The target is a histidine kinase from an unclassified Duganella, possibly a single domain of it: MKLLKNLGFGILLSCALLSPVLAGDKGSRDEAVSLTKKAVAFFGANGGAKTYAEINSNPERFVDRDLYVYVIDTKGIILAHGATPKVIGKDLSQVRDADGTYFVQQIIALVTANKAGWVDYKWVNPVTKQIESKSTYVEPIDGLGFAVGVYR

The starting binder is a nanobody, numbered sequentially along its chain: QVQLQESGGGLVQAGGSLRLSCAASGRTSSIPSMGWFRQAPGKEREFVATVIFIVDFIVYADFVKGRFTLSRDNAKNMVYLQMNSLKPEDTAVYYCGAQVIFSLSNTPESYDYWGQGTQVTVSS

Folding the sequences together gives this model.
Amino acid sequence: MKLLKNLGFGILLSCALLSPVLAGDKGSRDEAVSLTKKAVAFFGANGGAKTYAEINSNPERFVDRDLYVYVIDTKGIILAHGATPKVIGKDLSQVRDADGTYFVQQIIALVTANKAGWVDYKWVNPVTKQIESKSTYVEPIDGLGFAVGVYR
Amino acid sequence: QVQLQESGGGLVQAGGSLRLSCAASGRTSSIPSMGWFRQAPGKEREFVATVIFIVDFIVYADFVKGRFTLSRDNAKNMVYLQMNSLKPEDTAVYYCGAQVIFSLSNTPESYDYWGQGTQVTVSS
């Protein structure tokens, strides 16, 4: 008389199904434009305060791989940022990228001219944690620049 | 004004480790970044690693990734460089630097305050 349980050889399968995060899967220029226009449409329907809250706090809506939305006014103040919360509320007009480029001043120029366009600069990639070349699409609306960049 | 004081340099055999410290004092509350540079005899000062407080990000020079780790203690206004697997070519004076105006540049010209430096000598 002796019972024996089968003792589970501890099942380690629960961890084996986790895939590594695909850090090298980059967004495209067309995807950046689409995400920007999605944010602009949301702004038109919901107004600024709700839009900034969604950009800042809802990655499922306004973050896609290494694509994220930020919003900047004509003073260079960041109103919303999908990747870097510490810059929200700060004036970035005097920030230079790794090559010395005043990229926020170029964005302000597009917004002031009410002209959509692209601005090239170097910035931290929130996925790879490296400083990379970035091309950022800017769409102006109501004195604001809505921006999404692609890392190259 | 910001004052920077390095410590922790010395002589170590190849393969060994050192931990450098940089204490910042003075008007430190608005410093956007602090970092480490090094200068070997006859060479220009070169970037090693920096912490960029405004974007909460650490950058390493390609040659030191995996061997050196930069960290900070904000309560003490300290930045540390843990150097492991040291090689004779790491022999240099190591300088702590701080920026006044934020830049993502890794060049000495973008840094406004410097410590006196601490000698690191790695013997073979």

Every structure, gain and loss described here is a computed estimate, not a measurement.

The first step changes the binder's phenylalanine 57 to glycine in CDR2, where the ring rests against target Val124 and Lys129. The variant is inferior by the score, so the starting design remains the template. It cannot be placed reliably on the target, probably because glycine removes the nonpolar contact and loosens the loop.

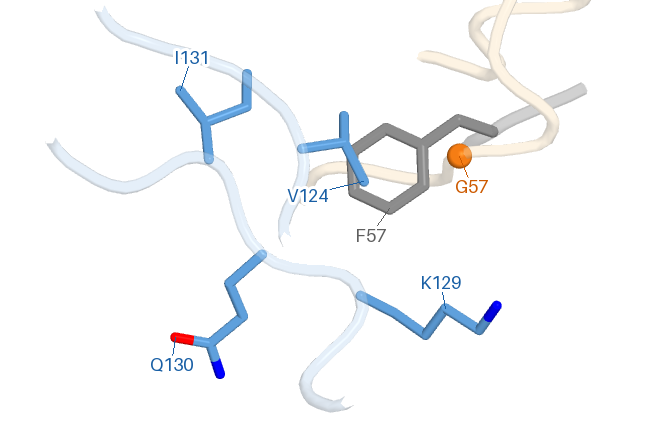
Phenylalanine 57 (gray) to glycine (orange), with target Val124, Lys129, Gln130 and Ile131 in blue. Here and below, any dashes link polar atoms that lie close in one sampled model; the description keeps to bonds found in a majority of the models.

In CDR3, the next step changes phenylalanine 102 to leucine. The ring touches target Val95 and Trp123. This substitution is expected to help greatly and enters the template. Leu102 keeps Val95, loses Trp123 and forms a backbone-to-backbone hydrogen bond with target Arg96, while binder Val55 gains contact with target Val124. In this setting, the smaller side chain may let the two backbones approach.

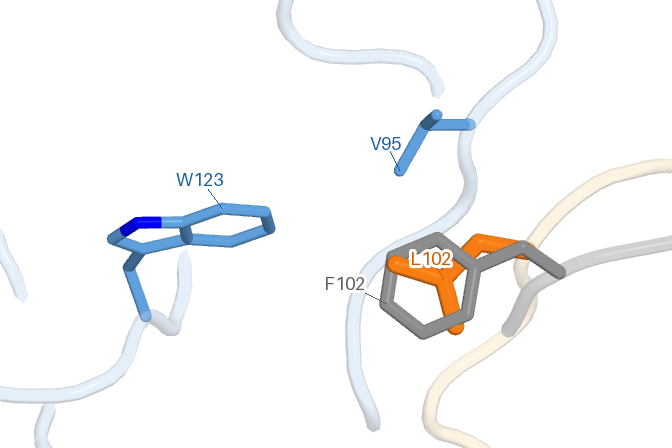
Phenylalanine 102 to leucine, beside target Val95 and Trp123.

Step three combines valine 55 to isoleucine with serine 105 to leucine. Val55 lies against target Thr84, Trp123 and Val124, whereas Ser105 only grazes target Asp97 and Ala98. The pair is superior by the score, and both are kept. Ile55 retains the same partners and Leu105 meets target Asp99 and Gly100, although binder Ile54 loses target Lys90. Added nonpolar surface may explain the gain, but neither substitution can be credited alone.

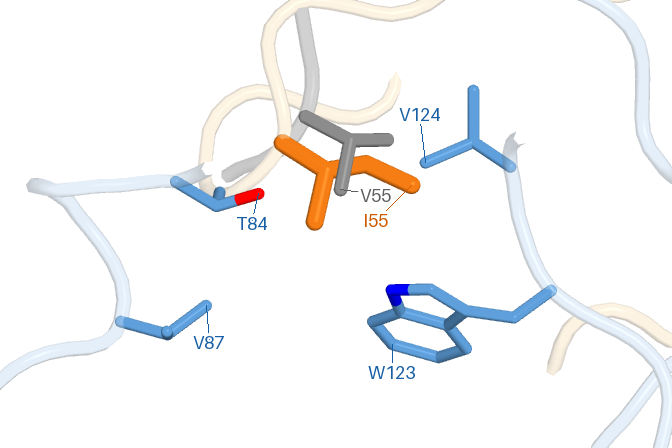
Valine 55 to isoleucine, among target Thr84, Val87, Trp123 and Val124.

Step four changes leucine 102 to phenylalanine and leucine 104 to methionine. Both leucines make main-chain hydrogen bonds with target Arg96; Leu102 also touches target Val95, and Leu104 touches target Asp97, Ala98 and Trp123. By the score, the result is far inferior, and the template stays. Met104 keeps its contacts and adds target Ile131, but Phe102 lacks the hydrogen bond. In CDR2, Ile54 loses target Val87 and Ile55 loses target Val124, suggesting that the pair shifts how both loops sit.

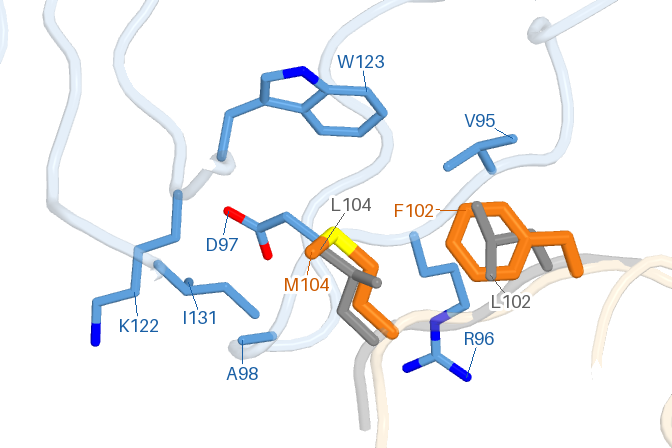
Leucine 104 to methionine and leucine 102 to phenylalanine, near target Val95, Arg96, Trp123 and Ile131.

Step five pairs leucine 102 to phenylalanine with leucine 105 to isoleucine. In the template, Leu102 engages target Val95 and Arg96, and Leu105 leans on target Asp99 and Gly100. The combination is expected to hurt considerably and is dropped. Phe102 reaches target Trp123 but again lacks the bond to Arg96, while Ile105 touches target Arg96, Ala98 and Gly100. The missing bond may matter in this template, though the branched isoleucine could also contribute.

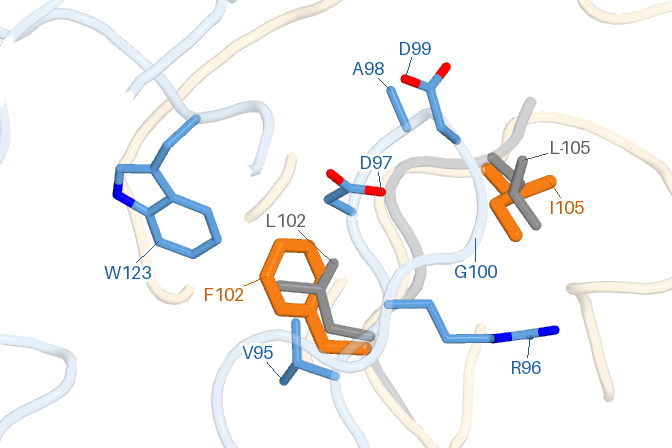
Leucine 105 to isoleucine and leucine 102 to phenylalanine, with target Val95 through Gly100 and Trp123.

Back in CDR2, step six changes aspartate 56 to glutamate and phenylalanine 57 to tryptophan. Asp56 rests against target Lys86 and forms a salt bridge with it, and Phe57 covers target Val124, Lys129, Gln130 and Ile131. This variant is far inferior by the score and is set aside. Glu56 keeps only the salt bridge, and Trp57 trades its packing against Lys129 for a hydrogen bond to that residue's backbone. One or both larger side chains may fit poorly despite these polar contacts.

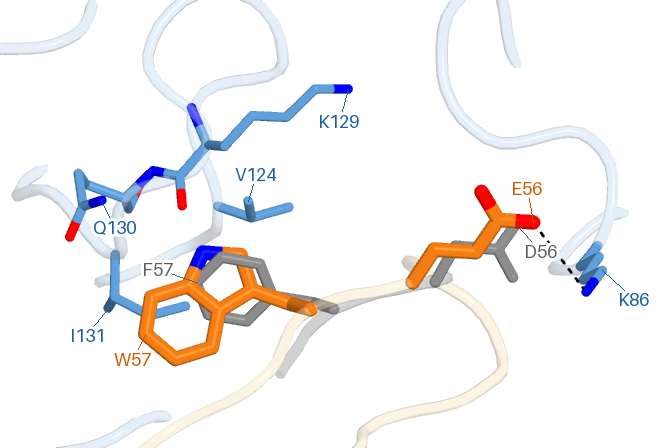
Phenylalanine 57 to tryptophan and aspartate 56 to glutamate, near target Lys86, Val124 and Lys129 through Ile131.

Step seven changes phenylalanine 57 to isoleucine and leucine 104 to alanine. Phe57 covers the target patch around Val124 and Ile131, while Leu104 bonds to the target backbone at Arg96 and touches Asp97, Ala98 and Trp123. Together they are expected to hurt badly, and neither is kept. No dependable binding arrangement emerges. Alanine would remove most of the packing at position 104, a plausible cause, but this step does not separate the two substitutions.

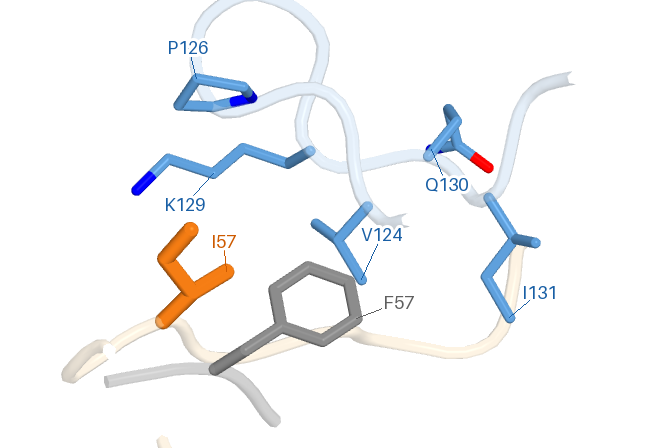
Phenylalanine 57 to isoleucine, beside target Val124, Pro126 and Lys129 through Ile131.

Step eight changes serine 103 to threonine, at a CDR3 position that touches target Arg96. The substitution is inferior by the score, leaving the template unchanged. Thr103 only brushes target Arg96 and Asp97, and binder Leu105 loses target Asp99 and Gly100. A branch so near the backbone may alter the loop's shape enough to displace a neighbor.

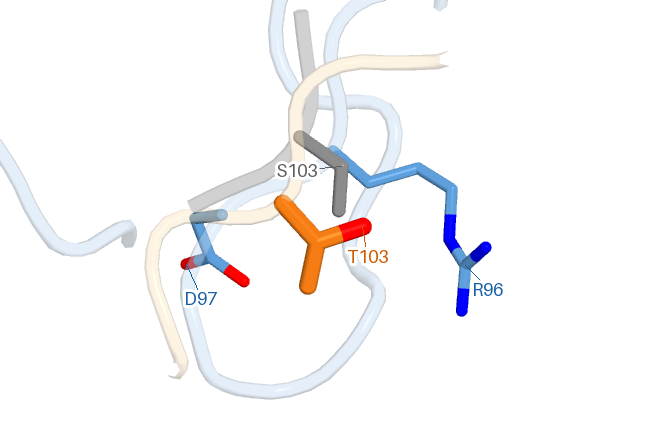
Serine 103 to threonine, next to target Arg96 and Asp97.

Step nine makes three substitutions: isoleucine 54 to methionine, phenylalanine 57 to glutamate and serine 103 to lysine. On the target, the old residues touch Val87, the Val124 patch and Arg96, respectively. The set is expected to hurt greatly and is discarded. The variant's position on the target is uncertain. Glutamate brings charge to a largely nonpolar contact, and lysine could repel target Arg96, but the blame cannot be divided among the three.

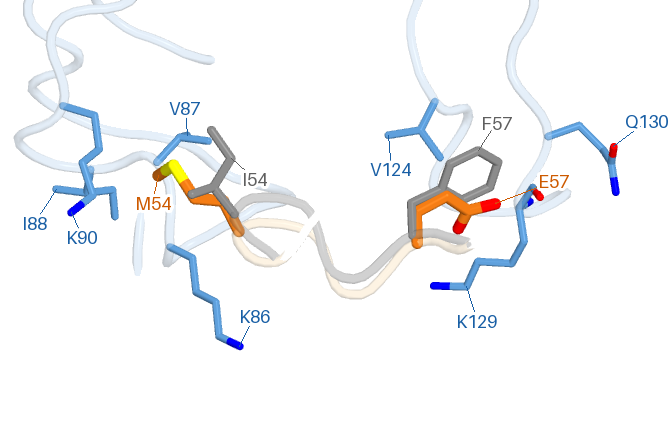
Phenylalanine 57 to glutamate and isoleucine 54 to methionine, overlaid on the template's pose near target Val87, Lys90, Val124 and Lys129.

Step ten changes proline 32 to isoleucine, isoleucine 55 to leucine and phenylalanine 57 to isoleucine. Pro32, in CDR1, has no lasting contact with the target; Ile55 touches target Thr84, Trp123 and Val124, and Phe57 covers the adjoining patch. Superior by the score, this variant becomes the template. Ile32 likewise finds no steady partner, Leu55 keeps target Trp123 and Val124, and Ile57 holds target Val124, Lys129 and Ile131. Binder Leu102 gains target Trp123, while binder Asp56 and Ile101 lose target Lys86 and Gln94, respectively. A better nonpolar fit may outweigh the lost salt bridge, though no single substitution earns the credit. Since Ile57 is tolerated here, alanine looks the likelier problem in step seven.

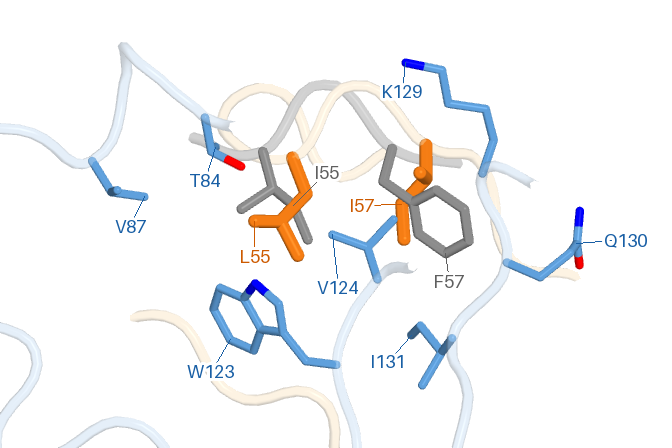
Phenylalanine 57 to isoleucine and isoleucine 55 to leucine, near target Thr84, Trp123, Val124, Lys129 and Ile131.

Step eleven changes serine 103 to proline. The serine now makes only glancing contact with target Arg96. Proline is far inferior by the score, so serine stays. The variant has no reliable placement, perhaps because proline's ring restricts the backbone and removes an amide hydrogen between two contact residues.

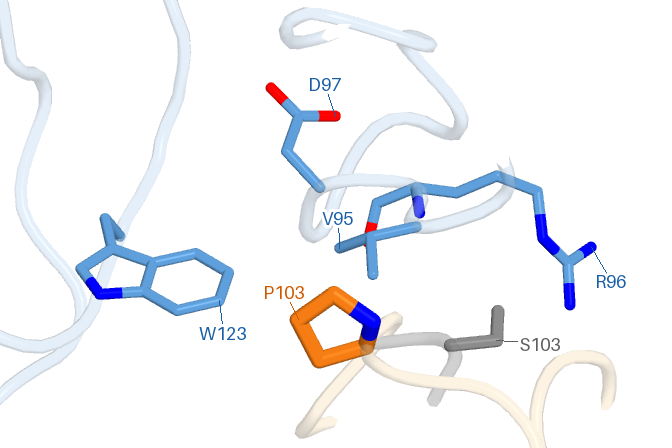
Serine 103 to proline, with target Val95, Arg96, Asp97 and Trp123.

Step twelve changes serine 103 to glycine, starting from the same light contact with target Arg96. The substitution is expected to hurt severely and is not adopted. Again, no convincing complex is predicted. Glycine may make the loop too flexible. Taken with threonine and proline, this suggests that serine matters more for the shape of CDR3 than for direct contact.

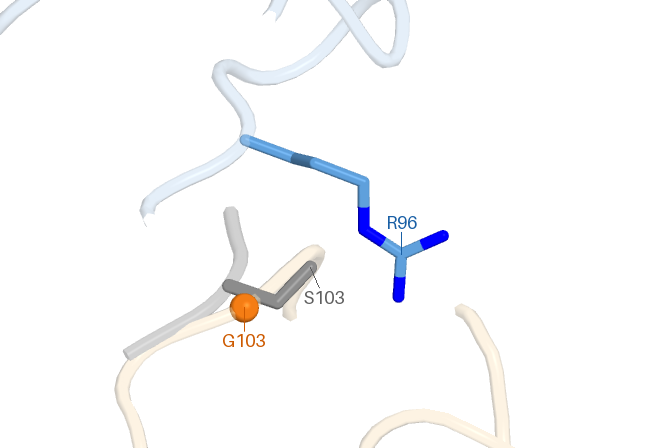
Serine 103 to glycine, overlaid on the template's pose beside target Arg96.

Step thirteen changes leucine 102 to phenylalanine, where the leucine now touches target Val95 and Trp123. The variant is superior by the score and becomes the template. Phe102 keeps both partners and adds target Leu92, while binder Leu104 loses target Ala98. This reverses the preference seen in step two. The intervening substitutions may have seated the binder so that the ring now fits, although the contacts do not fully explain the reversal.

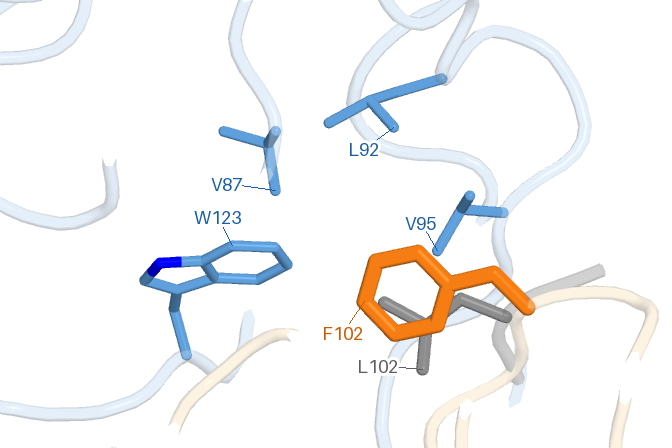
Leucine 102 to phenylalanine, among target Val87, Leu92, Val95 and Trp123.

Step fourteen changes leucine 104 to tryptophan. The leucine bonds to the target backbone at Arg96 and nestles against target Asp97, Trp123 and Ile131. By the score, tryptophan is far inferior, and leucine is retained. The variant cannot be positioned with confidence, probably because the double ring is too bulky for this site.

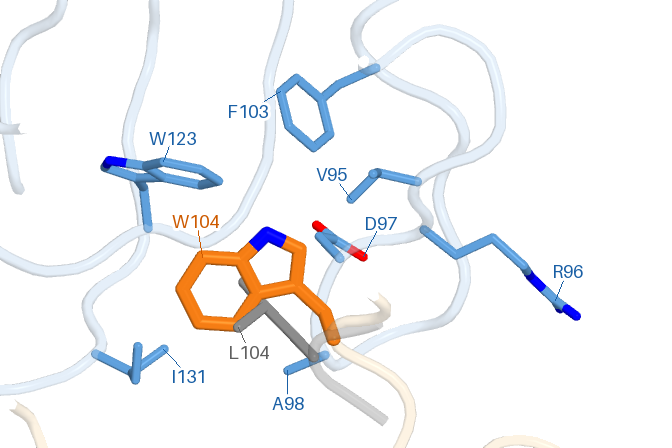
Leucine 104 to tryptophan, near target Arg96, Asp97, Ala98, Trp123 and Ile131.

Step fifteen changes leucine 105 to aspartate. The leucine lies against target Arg96 and Gly100. This substitution is expected to hurt, and the template stands. Asp105 forms a salt bridge with target Arg96, but binder Phe102 loses target Leu92. The charge pair may not repay the lost packing and the cost of stripping water from the aspartate.

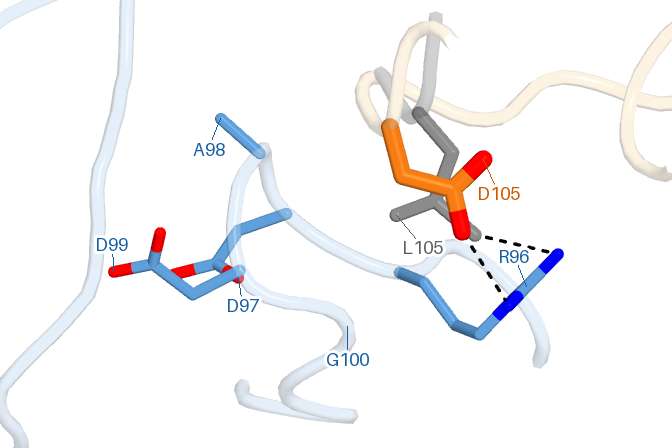
Leucine 105 to aspartate, alongside target Arg96 through Gly100.

The best design overall is the template from step thirteen: QVQLQESGGGLVQAGGSLRLSCAASGRTSSIISMGWFRQAPGKEREFVATVIFILDIIVYADFVKGRFTLSRDNAKNMVYLQMNSLKPEDTAVYYCGAQVIFSLLNTPESYDYWGQGTQVTVSS

It is far superior to the start by the score, and its interface is predicted with confidence. It carries proline 32 to isoleucine, valine 55 to leucine, phenylalanine 57 to isoleucine and serine 105 to leucine, with position 102 back at phenylalanine.

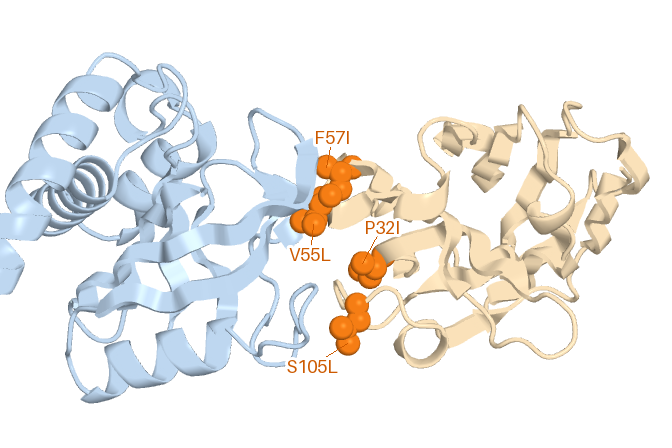
The final complex, with the target pale blue, the binder pale orange and side chains that differ from the start as orange spheres.

Against this target, the predictions favor a mostly nonpolar interface supported by backbone hydrogen bonds, from binder Phe53 to target Lys86 and from binder Leu104 to target Arg96. In CDR2, they favor medium aliphatic side chains: Ile54 against target Lys86, Val87 and Lys90, Leu55 against target Trp123 and Val124, and Ile57 against target Val124, Lys129 and Ile131. In CDR3, they favor serine at 103, leucine at 104 beside target Trp123, and leucine at 105 over target Arg96 and Gly100. Binder position 102 takes leucine or phenylalanine against target Val95, a choice worth retesting whenever the surrounding residues change.

The predictions argue against glycine at binder position 57, threonine, proline or glycine at 103, tryptophan and probably alanine at 104, and aspartate at 105. They also give little reason to pursue salt bridges at the expense of close nonpolar packing.